Client: The target is a bacterial TrmH family RNA methyltransferase: MRPWPTENPPLIGIIDNIRSLHNVGAIFRSADGAGFGGLILCGITAQPPRAEIRKSALGAEDFVPWRYEKNTADAIKSSREAGYKIVALECNSSSKPLAEFMPGEKTALVTGNEFYGLNDEILQLCDEVRDLPMRGEKVSLNVSVAFGIAAYELAKHFDNK

The starting design is a 63-residue minibinder: NRSRSRFSGMSDEEREELIDILYKILDILYKLLSKYGPNSPISKYLKRMIKQVEKMLLELKSQ

Predicted structure:
């Protein structure tokens, strides 16, 4: 496991109360692939090492730095204090497409529970609420799939060459 | 605070096993919850059970 970096990486994830160990592992794999410098695992979100996380992460939990924070609000506040723009991944009446978002020097992507998403308390703490437009019959994506798409969309802004 | 936890006296191994079990129970409860309307009496009880399991997880994770 890599320690949490001493210099703030440009992209981090804040993982709010995800209950499925499979989804946690899949998020680690996407975070590694997209070049995220860390994941803050919040609340009931399971922490490595766990066998079920390993099954979907395929070792990515050893390469992506992570730390635990009991309260997601505290993770958001500390990340803002560290200079991160806080972007919630959630679809509601006021959300805007993620593709139109312009990341700052540092961005923290917040994703939420598989059933209820991100509650209003958490959304109110975020700087922006961004979605992945749904064009078919389904109204939402699996949280780990949504995270993966969002992670790669954000990573495009840090590909310098 | 370990001395105030209802889980004091568990070995580290027993605690980790219980955490794994609670995550499985939580998965089952959310699957059941998705089958019913949000205001049905069954959904209200499932939400209460989910809250209790989540509280147990948070207590175990703080040790």
């Amino acid at each position: 496991m890599r320690p949490w970096p001493t210099e703030n990486p440009p992209l981090i994830g804040i993982i709010d109360n995800i209950r499925s160990l499979h989804n946690v592992g899949a998020i680690f794999r996407s975070a590694d692939g997209a070049g995220f410098g860390g994941l803050i695992l919040c609340g009931i979100t399971a922490q490595p090492p766990r066998a079920e996380i390993r099954k979907s992460a395929l070792g990515a939990e050893d390469f992506v730095p992570w730390r635990y924070e009991k309260n997601t609000a505290d993770a958001i506040k500390s990340s803002r204090e560290a200079g991160y723009k806080i972007v919630a991944l959630e679809c509601n009446s006021s959300s805007k497409p993620l593709a139109e978002f312009m990341p700052g020097e540092k961005t923290a992507l917040v994703t939420g529970n598989e059933f209820y998403g991100l509650n209003d308390e958490i959304l109110q703490l975020c700087d922006e609420v961004r979605d992945l437009p749904m064009r078919g019959e389904k109204v939402s994506l699996n949280v780990s799939v949504a995270f993966g798409i969002a992670a790669y969309e954000l990573a495009k802004h840090f590909d310098n060459k | 605070n370990r001395s105030r936890s209802r889980f004091s006296g568990m070995s580290d191994e027993e605690r980790e096993e219980l955490i794994d079990i609670l995550y499985k129970i939580l998965d089952i409860l959310y699957k059941l919850l998705s089958k019913y309307g949000p205001n049905s009496p069954i959904s209200k009880y499932l939400k209460r059970m989910i809250k209790q399991v989540e509280k147990m997880l948070l207590e175990l994770k703080s040790q």

Where do they meet?

Consultant: The site is mostly loops. The target offers positive charges at Arg19, Arg50 and Lys70, hydrophobic surface at Leu21, Ile44, Tyr68, Phe115 and Tyr116, and backbone groups from Gly43 to Gln47.

On the binder's first helix, Glu16 and Asp20 form salt bridges with target Arg50, and Asp27 with target Arg19. Binder Tyr23 hydrogen-bonds to the backbone of target Ile44 and Ala46. On the second helix, Glu54, Leu58 and Lys61 gather around target Ile44. All structures and binding effects here are predictions, not experimental measurements.

Client: What happens in the first trial, Glu54Arg with Lys61Leu?

Consultant: Predicted affinity decreases sharply. Arg54 still touches target Ile44 and adds a hydrogen bond to target Tyr116. Leucine's side chain cannot hydrogen-bond, and position 61 loses its links to the target's Thr45 backbone, Gln47 and Tyr68. Either that loss or the charge reversal at 54 could be responsible.

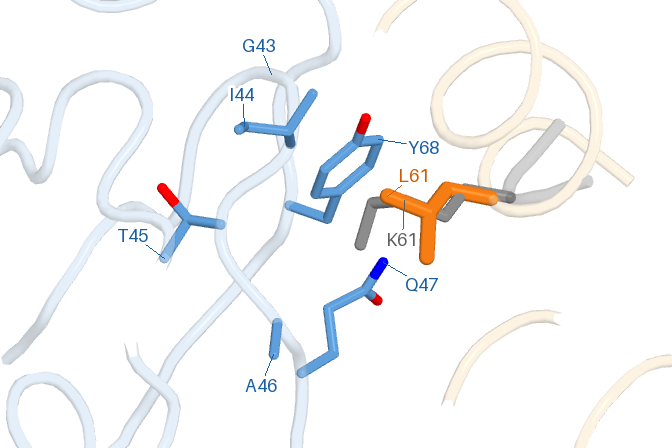
Lys61Leu beside target Ile44, Thr45, Gln47 and Tyr68, with the old side chain gray, the new one orange and target residues blue. In every panel, a dashed line is a polar contact in that particular model; a bond that most other predictions lack is treated as absent in the text.

Client: And Tyr23Phe with Glu54Lys?

Consultant: This underperforms badly in silico, with no reliable bound arrangement. Phenylalanine lacks the hydroxyl that lets Tyr23 bond to the target backbone, a plausible cause, although position 54 again reverses charge too.

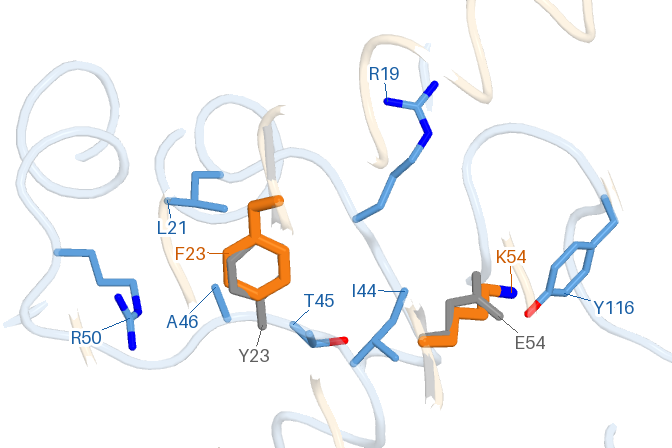
Tyr23Phe and Glu54Lys laid onto the earlier pose, near target Arg19, Ile44 and Ala46.

Client: What about Leu33Asp with Leu58Met?

Consultant: Computed binding goes down. Leu33 rests against target Phe115, and the short, charged aspartate gives up that hydrophobic contact. Met58 keeps the leucine's partners and reaches target Lys70, while binder Lys61 loses its hydrogen bond to target Gln47.

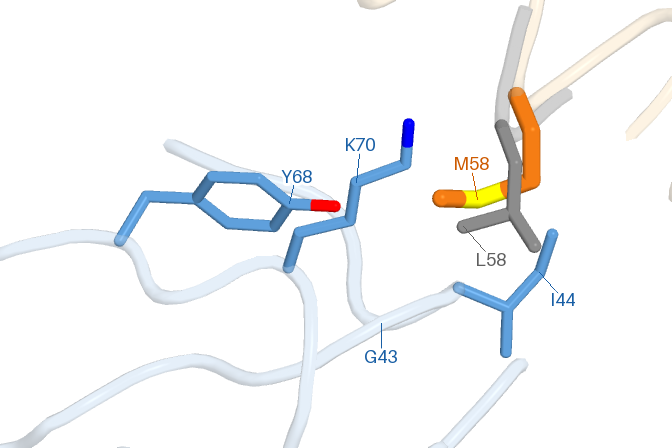
Leu58Met beside target Gly43, Ile44 and Lys70.

Client: How do Tyr30Asp and Lys61Asn fare?

Consultant: Predicted affinity increases, and both mutations carry forward into the best design so far. Asp30 trades the tyrosine's contact with target Phe115 for a salt bridge to target Arg19. The shorter Asn61 bonds to the target backbone at Gly43 instead of Thr45, stays against Tyr68 and uses its own backbone to bond to Gln47.

Elsewhere in the binder, Glu54 pairs with target Arg19 as Asp27 lets go, and Leu57 replaces Leu58 against target Ile44. The gain cannot be assigned to either mutation alone.

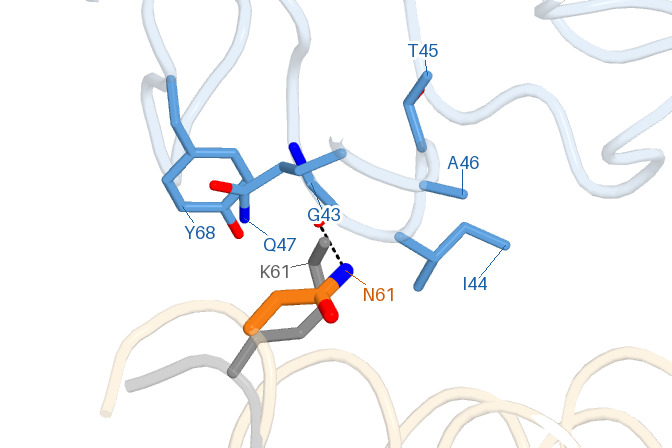
Lys61Asn beside target Gly43, Thr45, Gln47 and Tyr68.

Client: From that design, what do Leu22Gly and Lys31Asp do?

Consultant: Predicted binding is greatly reduced. Neither position has a lasting target contact before or after, so contacts don't explain it. Glycine and aspartate both favor helices less than the residues they replace, so the first helix may be destabilized.

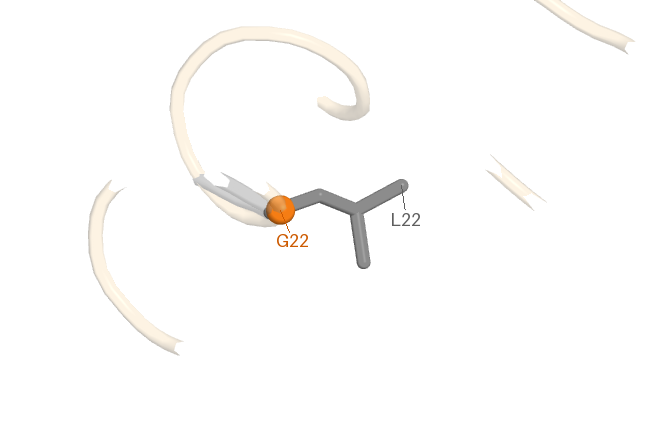
Leu22Gly, with no target residue close enough to be drawn.

Client: What about Asp20Trp, Leu26Tyr and Ser62Asp?

Consultant: Computed binding drops steeply. Tyr26 adds a hydrogen bond to target Arg19, and Asp62 forms a salt bridge with target Lys70. But Trp20 only grazes target Arg50, where the aspartate supplies a complementary charge. That loss may outweigh the new contacts.

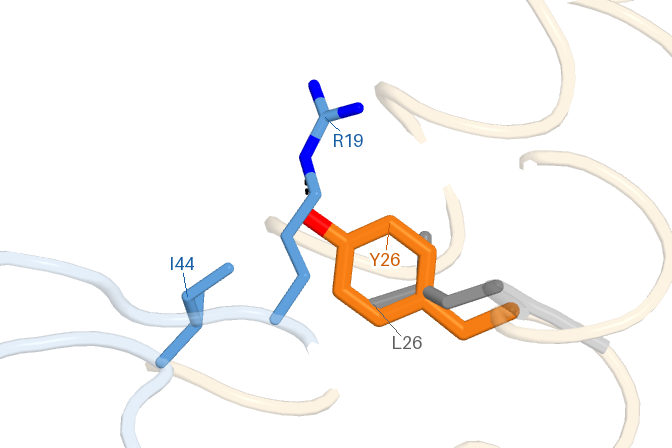
Leu26Tyr beside target Arg19 and Ile44.

Client: And Leu58Ala with Ser62Met?

Consultant: There is a large decrease in predicted affinity. Leu58 lies against target Gly43 and Lys70, whereas the small alanine just brushes target Ile44. Met62 picks up the Lys70 contact, but binder Asn61 loses its bond to target Gln47. Alanine may leave this patch underfilled.

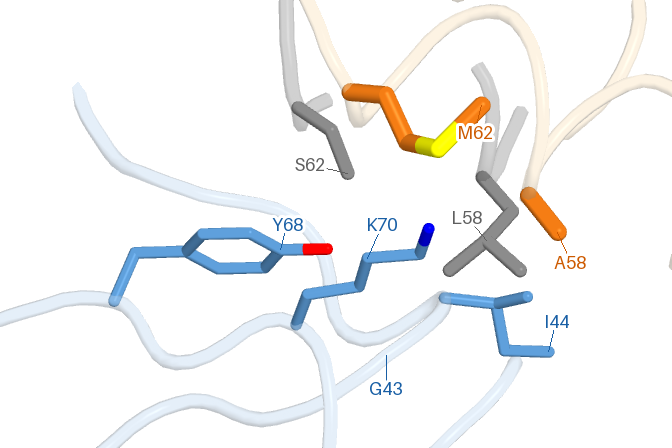
Leu58Ala and Ser62Met near target Gly43, Ile44, Tyr68 and Lys70.

Client: How does Asn61His with Ser62Val compare?

Consultant: It underperforms the best design so far in silico. His61 sits against target Ile44 and Tyr68 without the asparagine's hydrogen bonds, and Val62 meets target Lys70. The added packing seems a poor exchange for polar links to the loop.

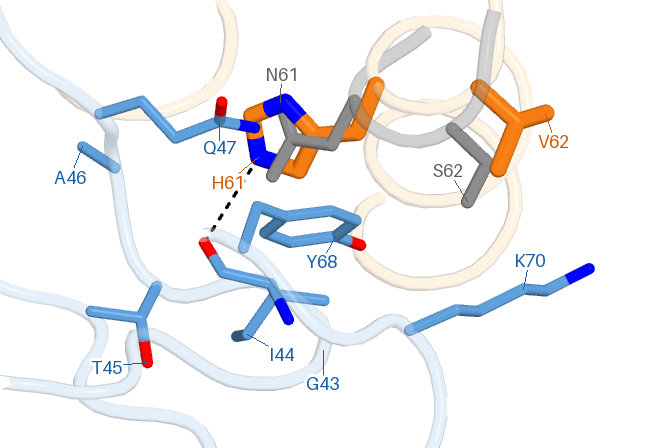
Asn61His and Ser62Val near target Gly43, Ile44, Gln47, Tyr68 and Lys70.

Client: What comes of Asp12Lys with Asp30Phe?

Consultant: Predicted binding is essentially unchanged, and neither is kept. Phe30 gives up the salt bridge but lays its ring against target Arg19, Phe115 and Tyr116, while binder Asp27 replaces Glu54 as a partner for that arginine. Aromatic packing may offset the lost charge pairing. Position 12 stays off the interface.

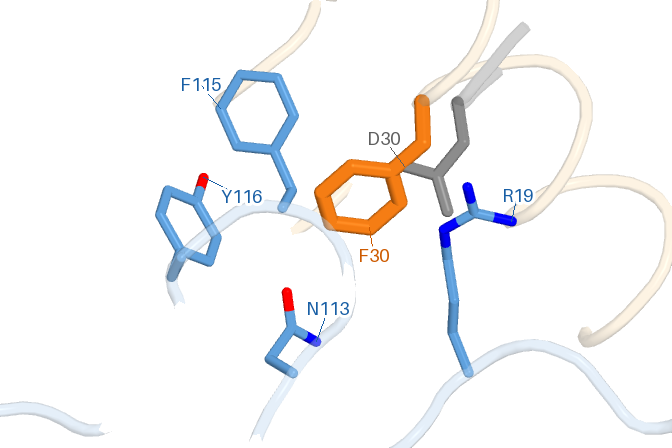
Asp30Phe beside target Arg19, Phe115 and Tyr116.

Client: And Ser34Lys, Lys55Glu and Ser62Thr?

Consultant: Computed binding stays about level, so the best design so far stands. Lys34 reaches target Phe115, Thr62 sits more firmly than serine on target Tyr68 and Lys70, and position 55 has no stable partner. Extra contact brings no evident net benefit here.

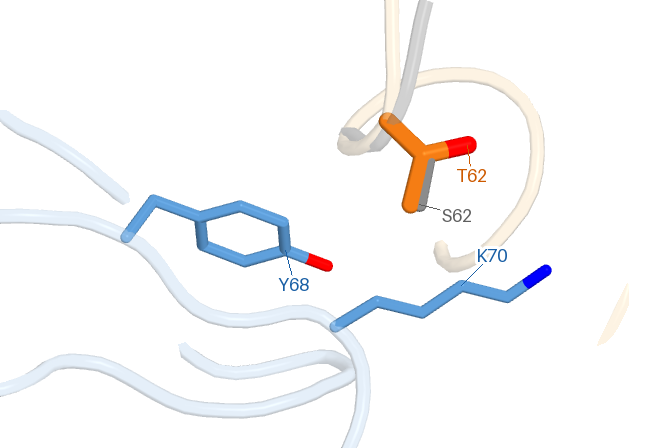
Ser62Thr beside target Tyr68 and Lys70.

Client: What about Ile19Trp, Glu54Asp and Ser62Tyr?

Consultant: Predicted affinity decreases markedly, and the contacts don't show why. Trp19 still touches target Arg50, Asp54 retains target Arg19 and Ile44, and Tyr62 leans on target Lys70. The larger rings or the shorter acid might fit less comfortably.

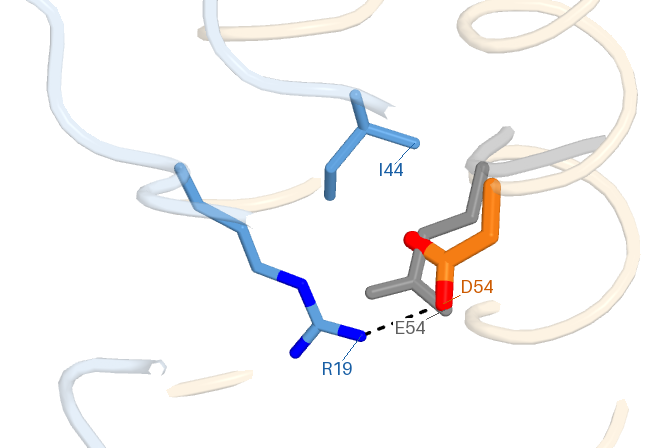
Glu54Asp beside target Arg19 and Ile44.

Client: And Ile19Trp with Asp30Tyr and Glu54Leu?

Consultant: Predicted binding is severely reduced, and the binder cannot be placed with confidence. The acids at 30 and 54 that pair with target Arg19 are gone, but this trial also shares Trp19 with the previous one, so the cause remains open.

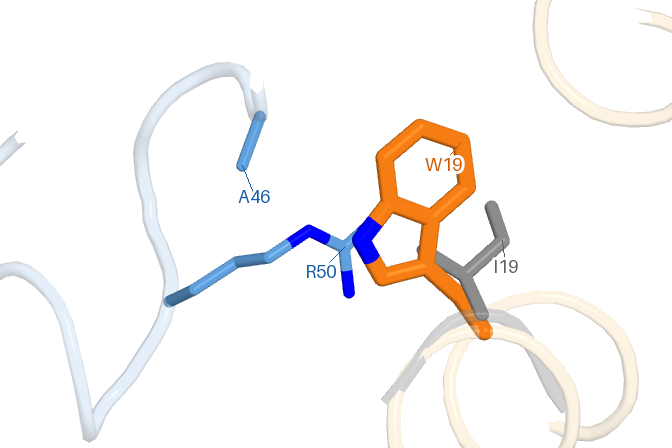
Ile19Trp laid onto the earlier pose, near target Ala46 and Arg50.

Client: What do Glu16Trp, Glu54Trp and Leu58Asn give?

Consultant: Computed binding goes far down, again without a trustworthy pose. Bulky rings replace the acids that pair with target Arg50 and Arg19, and position 58 turns polar. Crowding and lost charge pairing are both possible explanations.

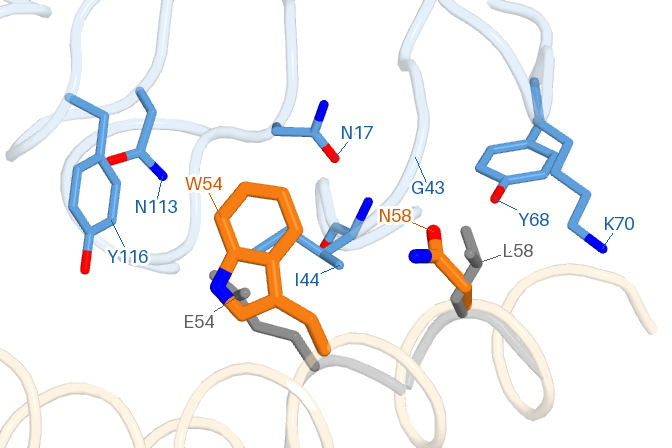
Glu54Trp and Leu58Asn with target Asn17, Gly43, Ile44, Lys70 and Tyr116.

Client: How about Ile19Leu with Gln63Leu?

Consultant: Predicted affinity holds roughly steady, and neither is adopted. Leu19 lies along target Arg50 as the similarly sized isoleucine does, and the binder's terminal residue 63 remains unengaged. Binder Ser62 gains contact with target Lys70, while Asn61 loses its bond to target Gln47.

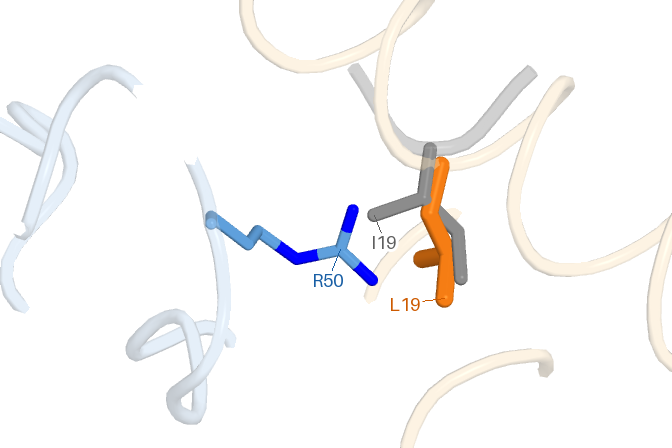
Ile19Leu beside target Arg50.

Client: And Ile19Met with Lys44Arg?

Consultant: This roughly ties in silico and is not carried forward. Met19 keeps the contact with target Arg50, and binder position 44 has no settled target contact either way. Despite added hydrogen bonds from binder Glu16 and Asn61, the trial mainly suggests that position 19 tolerates various medium-sized hydrophobic side chains.

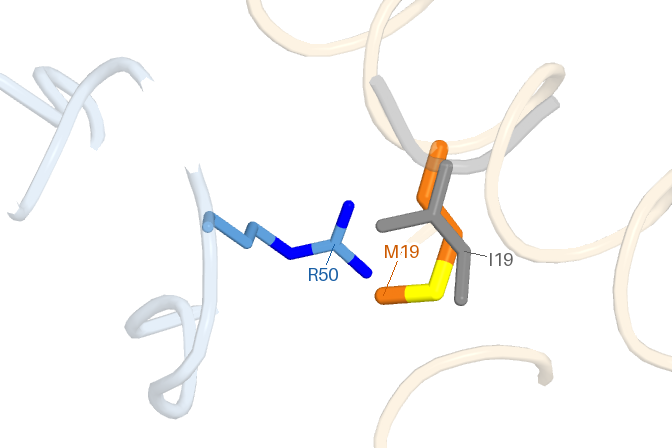
Ile19Met beside target Arg50.

Client: What if Ile19Met comes with Lys47Arg and Asn61Leu?

Consultant: Predicted binding is reduced. Met19 appears tolerated in the previous trial, and binder position 47 only skims target Tyr116 before and after, so suspicion falls on Leu61. It touches target Ile44 but loses the bonds to target Gly43 and Gln47. Binder Tyr23 also loses its bond to target Ala46.

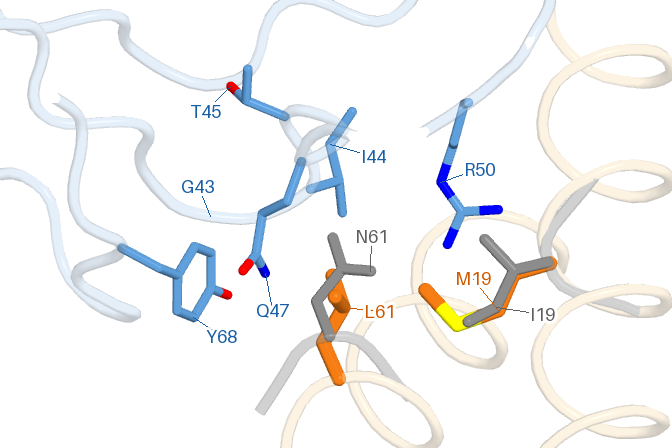
Asn61Leu and Ile19Met with target Gly43, Ile44, Gln47, Arg50 and Tyr68.

Client: What about Leu33Ile with Leu58Gln?

Consultant: Predicted affinity decreases. Gln58 preserves the leucine's contacts and adds a hydrogen bond to the backbone of target Lys70. Ile33, branched closer to its own backbone than leucine, loses target Phe115. Asp33 loses it too, which hints that this contact matters, though neither mutation is tested alone.

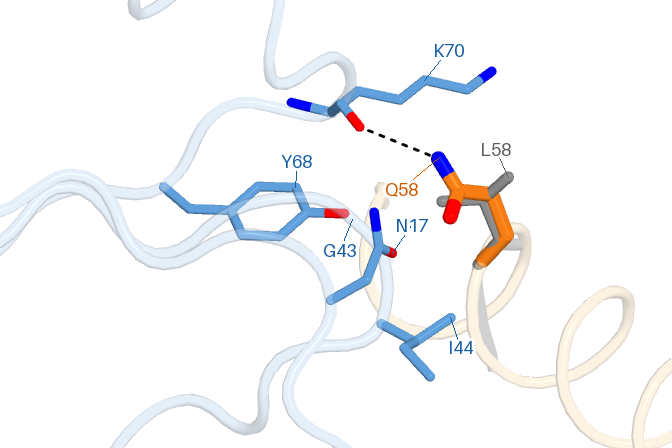
Leu58Gln beside target Gly43, Ile44 and Lys70.

Client: How do Asp30Phe, Glu54Met and Leu58Thr fare?

Consultant: Predicted binding is improved, and all three join the best design so far. Phe30 meets the rings of target Phe115 and Tyr116. Flexible, uncharged Met54 fits against target Asn17, Ile44 and Tyr116, and Thr58 maintains contact with target Gly43 and Lys70.

Positions 30 and 54 give up their salt bridges to target Arg19, but binder Tyr23 and Asp27 close in on it as Leu26 withdraws. Binder Glu16 likewise replaces Ile19 in packing against target Arg50. Since Asp30Phe is about neutral alongside Asp12Lys, the gain may depend on the combination, perhaps on Phe30 and Met54 sharing target Tyr116.

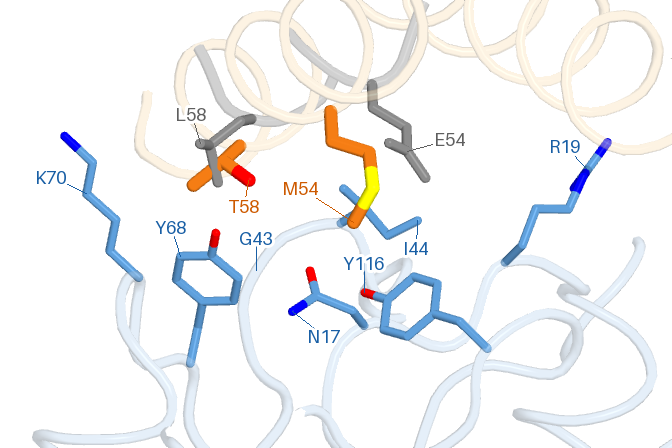
Leu58Thr and Glu54Met near target Asn17, Gly43, Ile44, Lys70 and Tyr116.

Client: From there, what do Tyr23Asp, Phe30Leu and Met54Ser do?

Consultant: The variant underperforms by a wide margin in silico, with no dependable placement. Asp23 is probably too short to reach the target backbone as tyrosine does, and the smaller Leu30 and Ser54 offer less surface to the target's hydrophobic residues. Their effects cannot be separated.

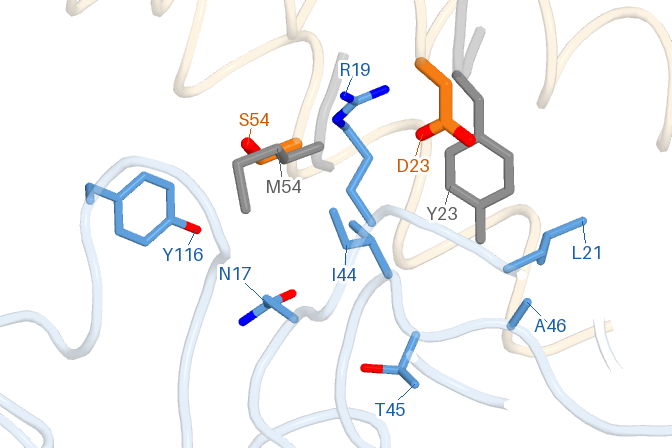
Tyr23Asp and Met54Ser with target Asn17, Arg19, Ile44, Ala46 and Tyr116.

Client: Which design is best overall?

Consultant: The one carrying Tyr30Phe, Glu54Met, Leu58Thr and Lys61Asn relative to the start. It far outperforms the starting design in silico, and its interface is predicted with confidence. Its sequence is: NRSRSRFSGMSDEEREELIDILYKILDILFKLLSKYGPNSPISKYLKRMIKQVMKMLTELNSQ

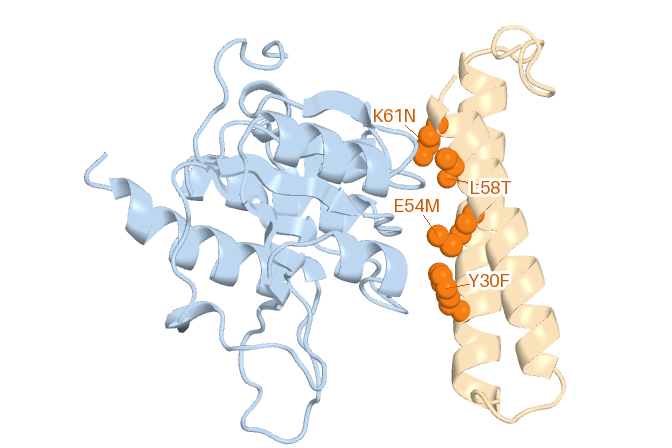
The final complex, with the target pale blue, the binder pale orange and side chains that differ from the start as orange spheres.

Client: So what does this target want from a binder?

Consultant: Every trial combines mutations, so the preferences at each position are inferred. On the first helix, the predictions favor acids at 16 and 20 facing target Arg50, and an acid near target Arg19, supplied in the final design by Asp27. They favor tyrosine at 23 for bonding to the target backbone, and leucine at 33 against target Phe115. Position 30 accepts aspartate for charge pairing or phenylalanine for aromatic packing.

On the second helix, they favor methionine at 54 against target Ile44 and Tyr116, in company with Phe30 and Thr58, and asparagine at 61 to hydrogen-bond with the target loop from Gly43 to Gln47.

The predictions argue against tryptophan at 16, 19, 20 or 54, positive charge at 54, alanine at 58, and leucine or histidine at 61. They also suggest avoiding helix-weakening mutations, even at positions that do not touch the target.